A tryptophan in a loop is the most distinctive residue of this binding site, which lies on a WYL domain-containing protein from Desulfotruncus arcticus. Its designed partner is a 71-residue minibinder. All structures and binding outcomes here are computed predictions, not measurements.

The target sequence is: MEKDLEKRWGISSDQELDVVIHFKSTTWHRTALERLRADVSRRQVCNNNCKLANQEDGSIILYDKVEGLSEFAHWIRSYGDAAEIVKPESLREIMAGTGRKMLERYGQGGRGNE

The starting binder is: SGPTDIQVIDLLGFFRRGAKNPLTKKILRRLIKAVEAGRVDRKALEAFLEKYDKDPEGFDPKKFDINKIVQ

The tryptophan is the target's Trp28. Thr27 and Asp81 also lie in target loops, while Arg30, Thr31 and Glu34 form a helical patch.

The binder surrounds Trp28 with Pro3 from a loop, Leu11 from helix 1, and Glu46, Leu49 and Glu50 from helix 3. Along helix 1, Gln7 hydrogen bonds to the target's Asp81, Asp10 rests against Thr31, Leu11 also touches Thr27 and Arg30, and Phe14 lies across the helical patch. From helix 3, Asp53 hydrogen bonds to the target's Thr27 and forms a salt bridge with Arg30. Each round mutates the working design, meaning the best binder so far, and is compared with it.

## Round 1: Positions 10, 11 and 14

With Asp10 to Glu, Leu11 to Asp and Phe14 to Tyr, predicted binding is worse than that of the starting design. The variant has no reliable placement on the target, so its contacts are unknown. A charged aspartate in place of the leucine against the target's Trp28 could be costly, since burying a carboxylate strips away its water, but the three mutations cannot be separated. None is kept.

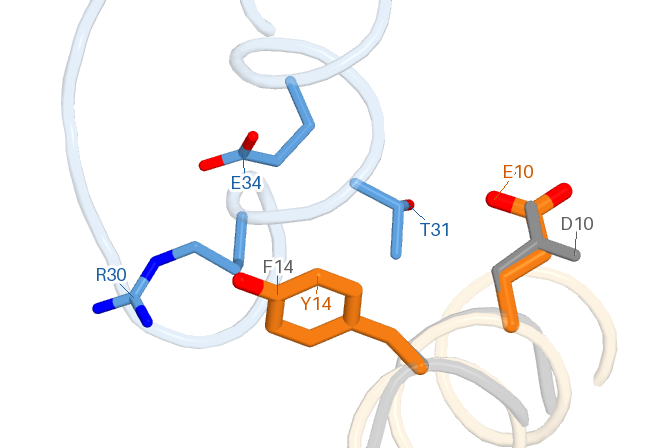
Phe14 to Tyr and Asp10 to Glu are overlaid on the earlier pose, with old side chains gray, new ones orange, and the target's Arg30, Thr31 and Glu34 blue. These views use one predicted model apiece and draw its polar contacts as dashes; the description keeps to bonds found in a majority of the models.

## Round 2: Position 11

According to the prediction, the Leu11 to Ala variant binds far better than the working design. Alanine keeps the contact with the target's Trp28 and gives up those with Thr27 and Arg30. Elsewhere on helix 1, Phe15 now reaches the target's Thr27, and Arg17 forms a salt bridge with Glu34. Asp10 trades its packing against Thr31 for a backbone hydrogen bond, while Phe14 loses touch with that threonine.

The likely explanation is that leucine props the helix away from its best fit, and a methyl group lets it settle. Ala11 enters the working design.

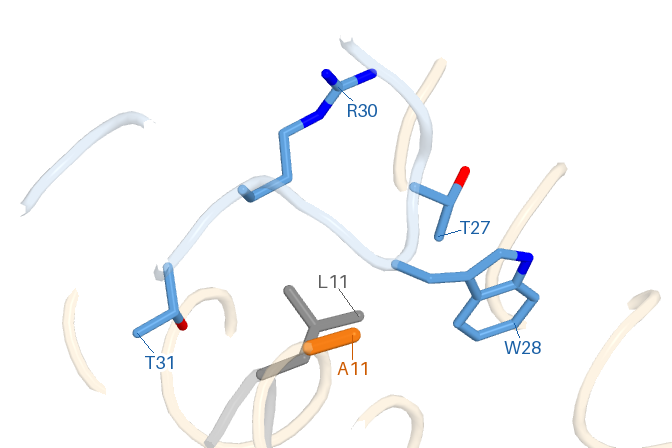
Leu11 to Ala is shown with the target's Thr27, Trp28, Arg30 and Thr31.

## Round 3: Positions 10, 46 and 53

If Asp10 to Leu, Glu46 to Arg and Asp53 to Tyr are built in, the target is expected to find the binder a far looser partner. No dependable complex emerges. Three acidic side chains disappear, including the one paired with the target's Arg30, and tyrosine cannot replace that salt bridge. This is one plausible cause among several, and the set is discarded.

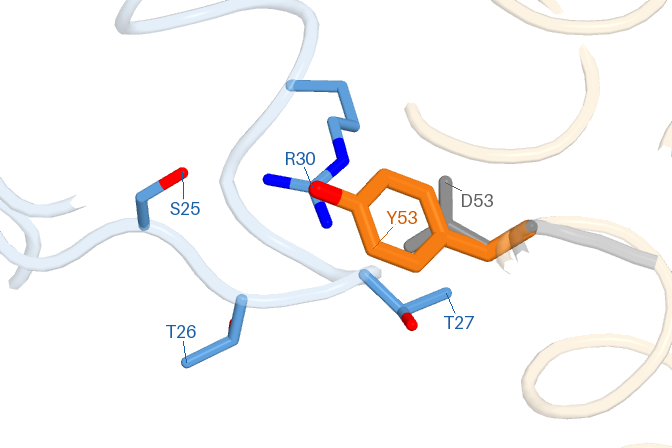
Asp53 to Tyr is laid onto the earlier pose beside the target's Ser25, Thr26, Thr27 and Arg30.

## Round 4: Position 17

For Arg17 to Gln, the computed verdict is a large loss. Arginine reaches from helix 1 to pair with the target's Glu34, whereas the glutamine variant cannot be placed with confidence. Glutamine is shorter and uncharged, which suggests that this position needs arginine's reach, its positive charge, or both. Arg17 stays.

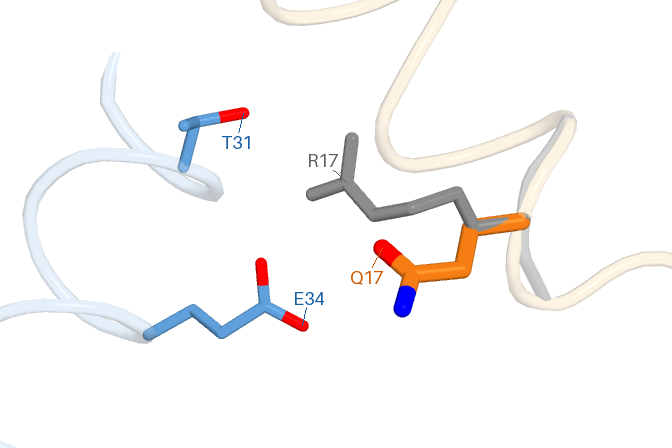
Arg17 to Gln is overlaid on the earlier pose near the target's Thr31 and Glu34.

## Round 5: Position 21

Asn21 to Ser makes the modelled binding neither stronger nor weaker. The position sits in a binder loop, and neither side chain makes a lasting contact with the target. Exchanging one small polar residue for another there probably leaves the interface undisturbed. The working design keeps Asn21.

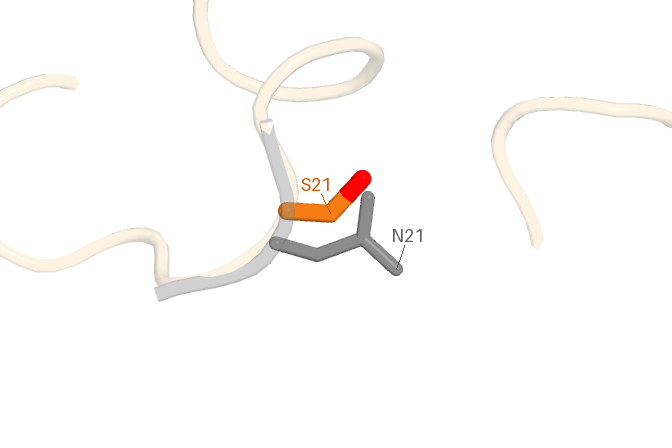
Asn21 to Ser is shown with no target residue close enough to draw.

## Round 6: Positions 12, 14 and 70

After Leu12 to Met, Phe14 to Leu and Val70 to Ile, predicted binding falls below that of the working design. Position 12 in helix 1 and position 70 in a loop have no stable target contact before or after. At position 14, leucine still touches the target's Arg30 but loses Glu34, and the binder's Arg17 loses its salt bridge to the same glutamate. A broad ring may span this patch better than a branched chain, although that mutation is not tested alone. All three are dropped.

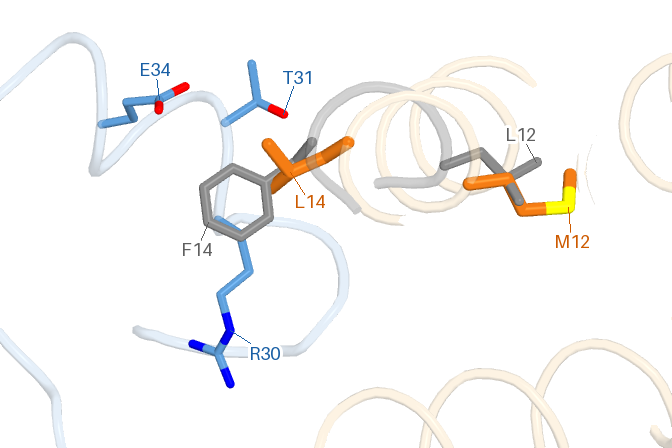
Phe14 to Leu and Leu12 to Met are shown with the target's Arg30, Thr31 and Glu34.

## Round 7: Positions 11, 14 and 70

The variant carrying Ala11 to Leu, Phe14 to Leu and Val70 to Ile is predicted to bind far worse. It yields no trustworthy arrangement from which to read contacts. Restoring bulk beside the target's Trp28 reverses round 2, and removing the ring over Arg30 and Glu34 may add to the damage. The working design is unchanged.

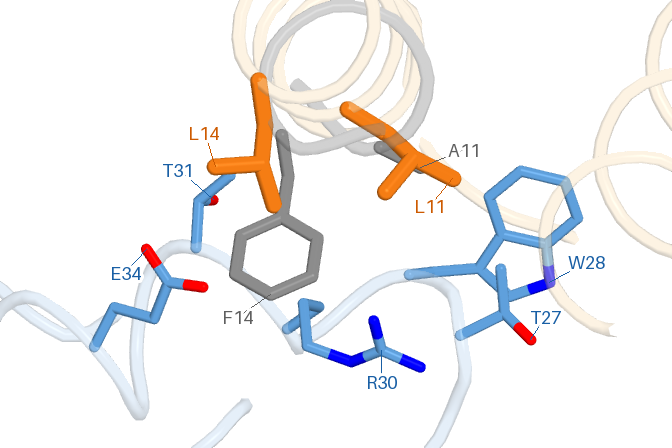
Phe14 to Leu and Ala11 to Leu appear with the target's Thr27, Trp28, Arg30, Thr31 and Glu34.

## Round 8: Position 14

With Phe14 to Tyr, the target is expected to find the binder a tighter partner. Tyrosine lies against the target's Arg30 and Glu34 just as phenylalanine does, so the contacts do not explain the gain. Its hydroxyl may suit these charged surroundings while the ring preserves the packing. Tyr14 is carried forward. The same mutation is part of the losing set in round 1, a reminder that a group's result is no verdict on each member.

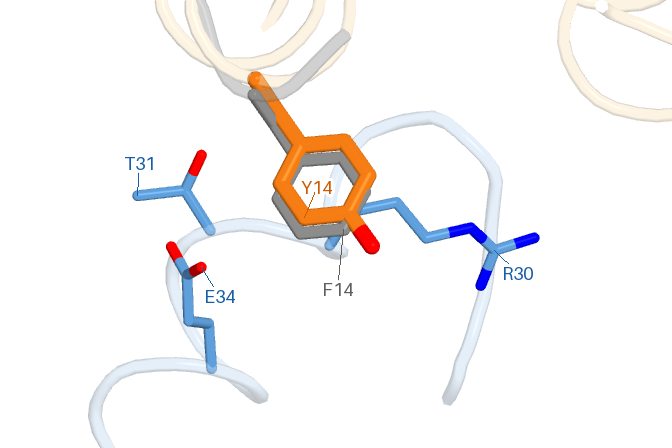
Phe14 to Tyr is shown beside the target's Arg30, Thr31 and Glu34.

## Round 9: Position 12

The computed verdict on Leu12 to Ile is neutral. Although this position is in helix 1, next to Ala11, neither residue steadily touches the target. The two are hydrophobic isomers, and the binder appears to accommodate either. Leu12 remains in the working design.

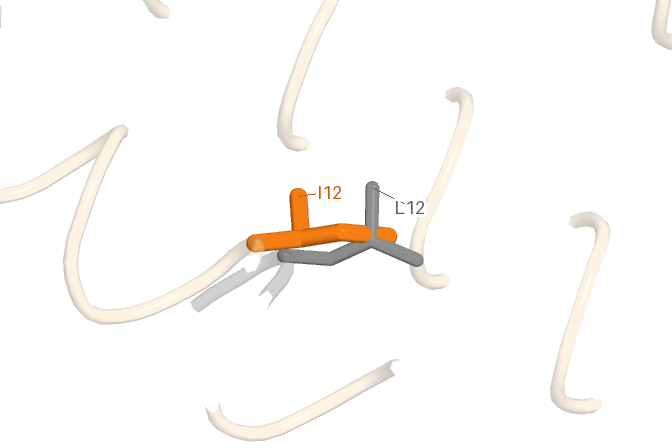
Leu12 to Ile is shown with no target residue within drawing distance.

## Round 10: Position 3

Pro3 to Leu renders the binder far weaker in the prediction. Proline rests against the target's Trp28, and with leucine there is no convincing bound arrangement. Proline's compact ring often stacks well on aromatic side chains and also restricts the backbone, so a larger, more flexible residue may spoil both the fit and the shape of the binder's loop. Pro3 is retained.

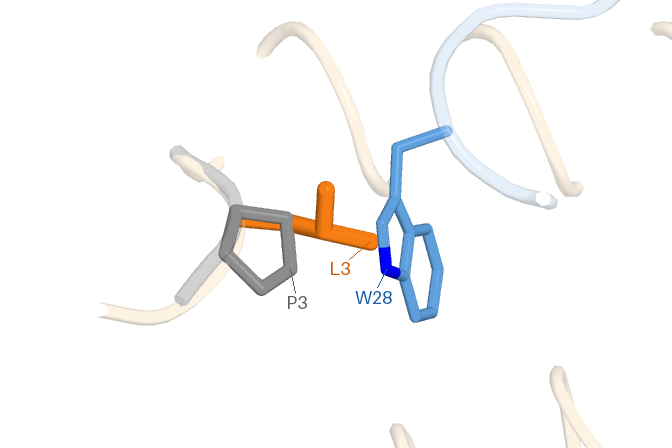
Pro3 to Leu is laid onto the earlier pose next to the target's Trp28.

## Round 11: Position 11

Modelled binding after Ala11 to Asn is far worse than that of the working design. Asparagine keeps the contact with the target's Trp28, touches Thr27 and hydrogen bonds to its backbone. The binder's Asp10 also gains packing against Thr31, but Phe15 loses its hold on Thr27.

As with leucine, a larger residue at position 11 seems to reach Thr27 at the expense of the helix's overall fit. An added hydrogen bond need not be a net gain, especially if a polar group must shed water to make it. Ala11 stays.

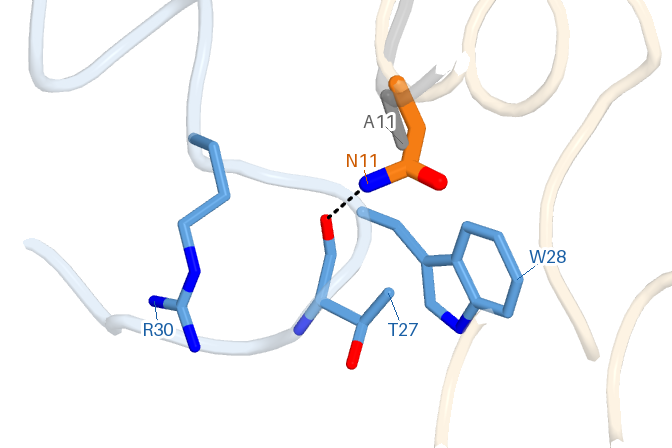
Ala11 to Asn is shown with the target's Thr27, Trp28 and Arg30.

## Round 12: Position 3

According to the prediction, the Pro3 to Ala variant binds worse than the working design. Alanine still touches the target's Trp28, and the binder's Gln7 now does too, so no lost contact explains the decline. The penalty is milder than with leucine, perhaps because alanine fits the space and lacks mainly proline's rigidity and ring surface. Proline is kept.

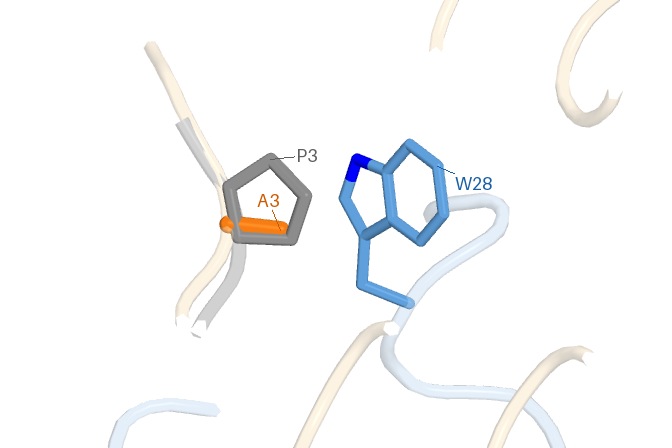
Pro3 to Ala is shown against the target's Trp28.

## Round 13: Positions 11, 46 and 49

Introducing Ala11 to Pro, Glu46 to Lys and Leu49 to Phe is expected to give the target a much looser partner. All three original residues touch the target's Trp28, and the variant finds no reliable position. Proline could distort helix 1, lysine reverses a charge, and phenylalanine could crowd the tryptophan. Any of these might be responsible, and none is adopted.

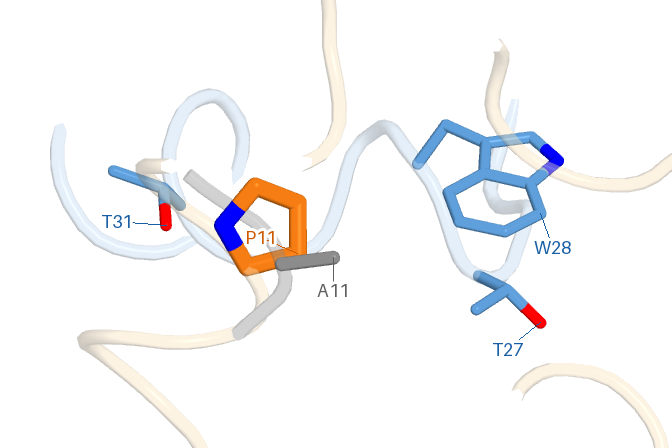
Ala11 to Pro is overlaid on the earlier pose with the target's Thr27, Trp28 and Thr31.

## Round 14: Positions 3, 7 and 50

For Pro3 to Ala, Gln7 to Ser and Glu50 to Ile together, the predicted verdict is a large loss. The complex is too uncertain to interpret. Ala3 is already unfavorable alone, serine may be too short to reach the target's Asp81, and isoleucine alters another neighbor of Trp28. Their shares of the loss are unknown, and the working design stands.

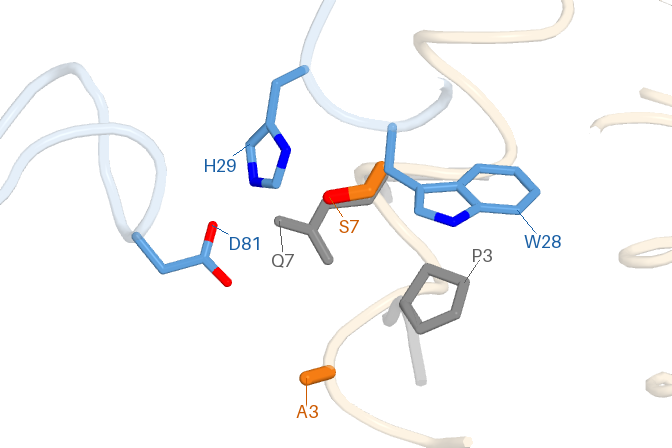
Pro3 to Ala and Gln7 to Ser are laid onto the earlier pose near the target's Trp28, His29 and Asp81.

## Round 15: Positions 15, 49 and 53

Phe15 to Ser, Leu49 to Val and Asp53 to Glu make computed binding far weaker. Ser15 no longer reaches the target's Thr27, while Val49 still touches Trp28. Glu53 keeps the salt bridge with Arg30 and the packing against Thr27, but loses the hydrogen bond to that threonine.

On helix 1, Arg17 loses its salt bridge, Asp10 exchanges its backbone hydrogen bond to the target's Thr31 for packing, and Gln7 picks up Trp28. This suggests a shift across the interface that cannot be assigned to one mutation. The set is rejected.

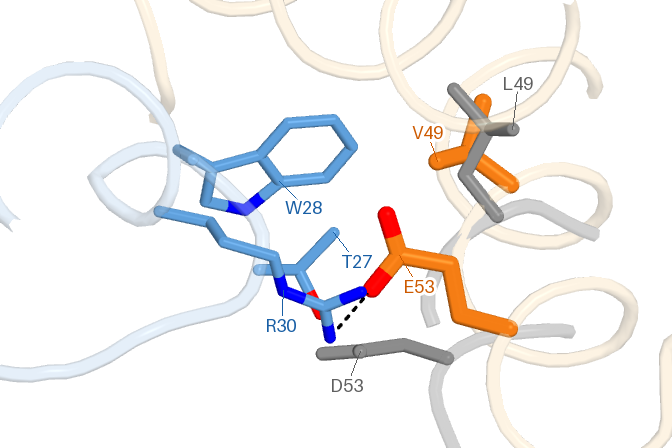
Asp53 to Glu and Leu49 to Val are shown with the target's Thr27, Trp28 and Arg30.

## Round 16: Positions 6, 12 and 18

With Ile6 to Glu, Leu12 to Ile and Gly18 to Tyr, predicted binding is better than that of the working design. All three lie in helix 1, but positions 6 and 12 make no lasting target contact in either form. Where glycine has no steady contact, Tyr18 lies against the target's Glu34 and hydrogen bonds to it. The binder's Arg17 gains a hydrogen bond to Thr31, and Asp10 forms a new one to that threonine in place of its backbone bond.

Tyr18 is a plausible contributor, since it extends the interface and replaces a residue that tends to destabilize helices. It is not tested alone, however, and all three mutations are carried forward.

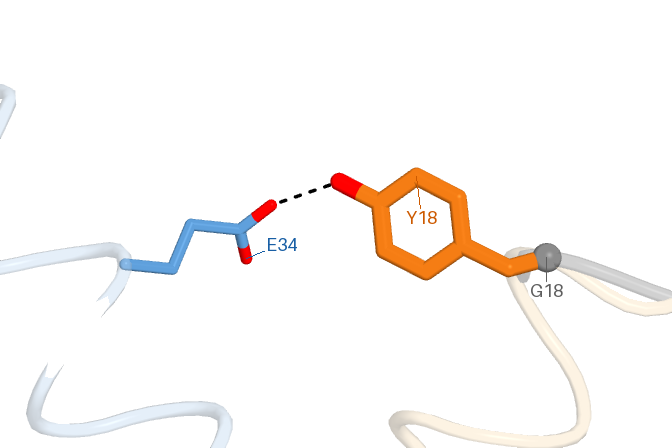
Gly18 to Tyr is shown beside the target's Glu34.

## Round 17: Position 11

The Ala11 to Leu variant is predicted to bind far worse than the working design. Leucine again touches the target's Thr27 and Arg30 as well as Trp28, and the binder's Tyr14 gains contact with Thr31. In exchange, Phe15 leaves Thr27, and both Asp10 and Arg17 lose their hydrogen bonds to Thr31. This near mirror image of round 2 supports the idea that bulk here displaces the rest of the helix. Alanine is retained.

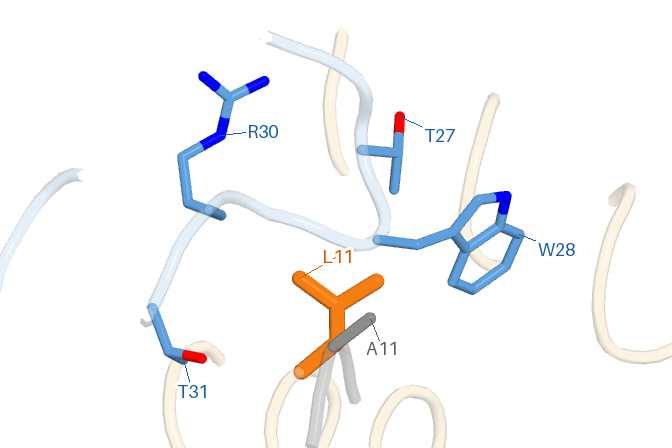
Ala11 to Leu is shown with the target's Thr27, Trp28, Arg30 and Thr31.

## Round 18: Positions 22, 33 and 70

Given Pro22 to Glu, Lys33 to Glu and Val70 to Ile, the target is expected to find the binder an essentially unchanged partner. The first two positions are in helix 2 and the third is in a loop, all without stable target contact before or after. Even a charge reversal seems tolerated away from the interface. These mutations are not kept.

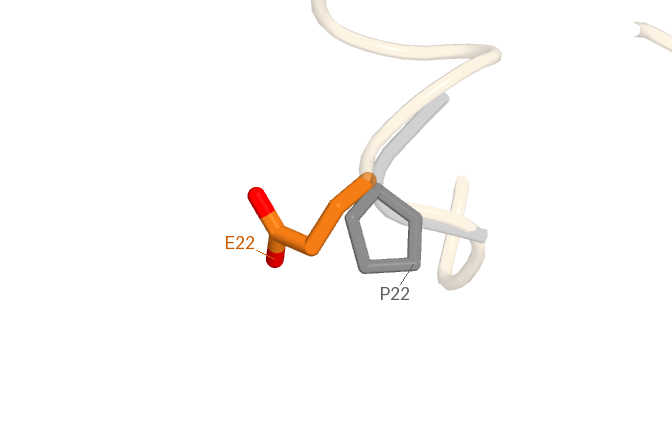
Pro22 to Glu is shown with no target residue near enough to include.

## Round 19: Position 7

The computed verdict on Gln7 to Arg is a large loss. Glutamine hydrogen bonds from helix 1 to the target's Asp81, while the arginine variant has no dependable placement. Arginine can pair with aspartate in principle, but here its longer side chain may not fit. Gln7 stays.

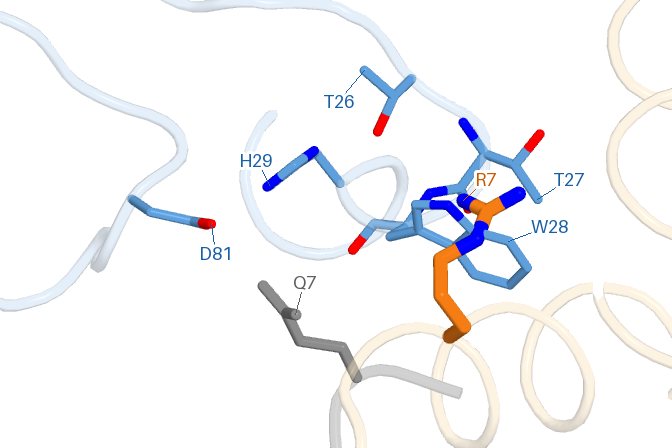
Gln7 to Arg is overlaid on the earlier pose among the target's Thr26, Thr27, Trp28, His29 and Asp81.

## The resulting design

The best design overall comes from round 16 and is predicted to bind far better than the start, with a confidently modelled interface. It carries Ile6 to Glu, Leu11 to Ala, Leu12 to Ile, Phe14 to Tyr and Gly18 to Tyr.

Its sequence is: SGPTDEQVIDAIGYFRRYAKNPLTKKILRRLIKAVEAGRVDRKALEAFLEKYDKDPEGFDPKKFDINKIVQ

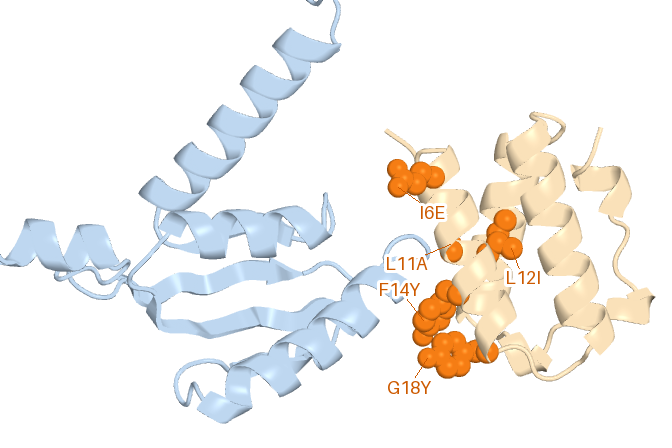
The whole final complex shows the target in pale blue and the binder in pale orange, with side chains that differ from the start as orange spheres.

## What this target wants

The predictions favor a close but uncrowded enclosure for the target's Trp28, formed in the final binder by Pro3, Val8, Ala11, Glu46, Leu49 and Glu50. The clearest preference is for a small side chain at position 11, where alanine far outperforms leucine and asparagine. Position 3 favors proline over both alanine and leucine.

Over the target's Arg30, Thr31 and Glu34, they favor aromatic rings and polar partners from helix 1. Single mutations support tyrosine at position 14 and arginine at 17, although in the final complex that arginine's clear contact is a hydrogen bond to Thr31. Tyr18 against Glu34 has support only as part of a group. The same caution applies to the binder's Asp10 at Thr31, Phe15 at Thr27, Asp53 between Thr27 and Arg30, and the helix 3 residues around Trp28, which are replaced only in losing combinations. Opposite the target's Asp81, position 7 favors a neutral glutamine over arginine.

The changes to avoid, by these predictions, are adding bulk at position 11, replacing Pro3, putting arginine at position 7 or glutamine at 17, and probably removing the ring at 14. The substitutions tried away from the interface at positions 12, 21, 22, 33 and 70 make little predicted difference unless other mutations accompany them.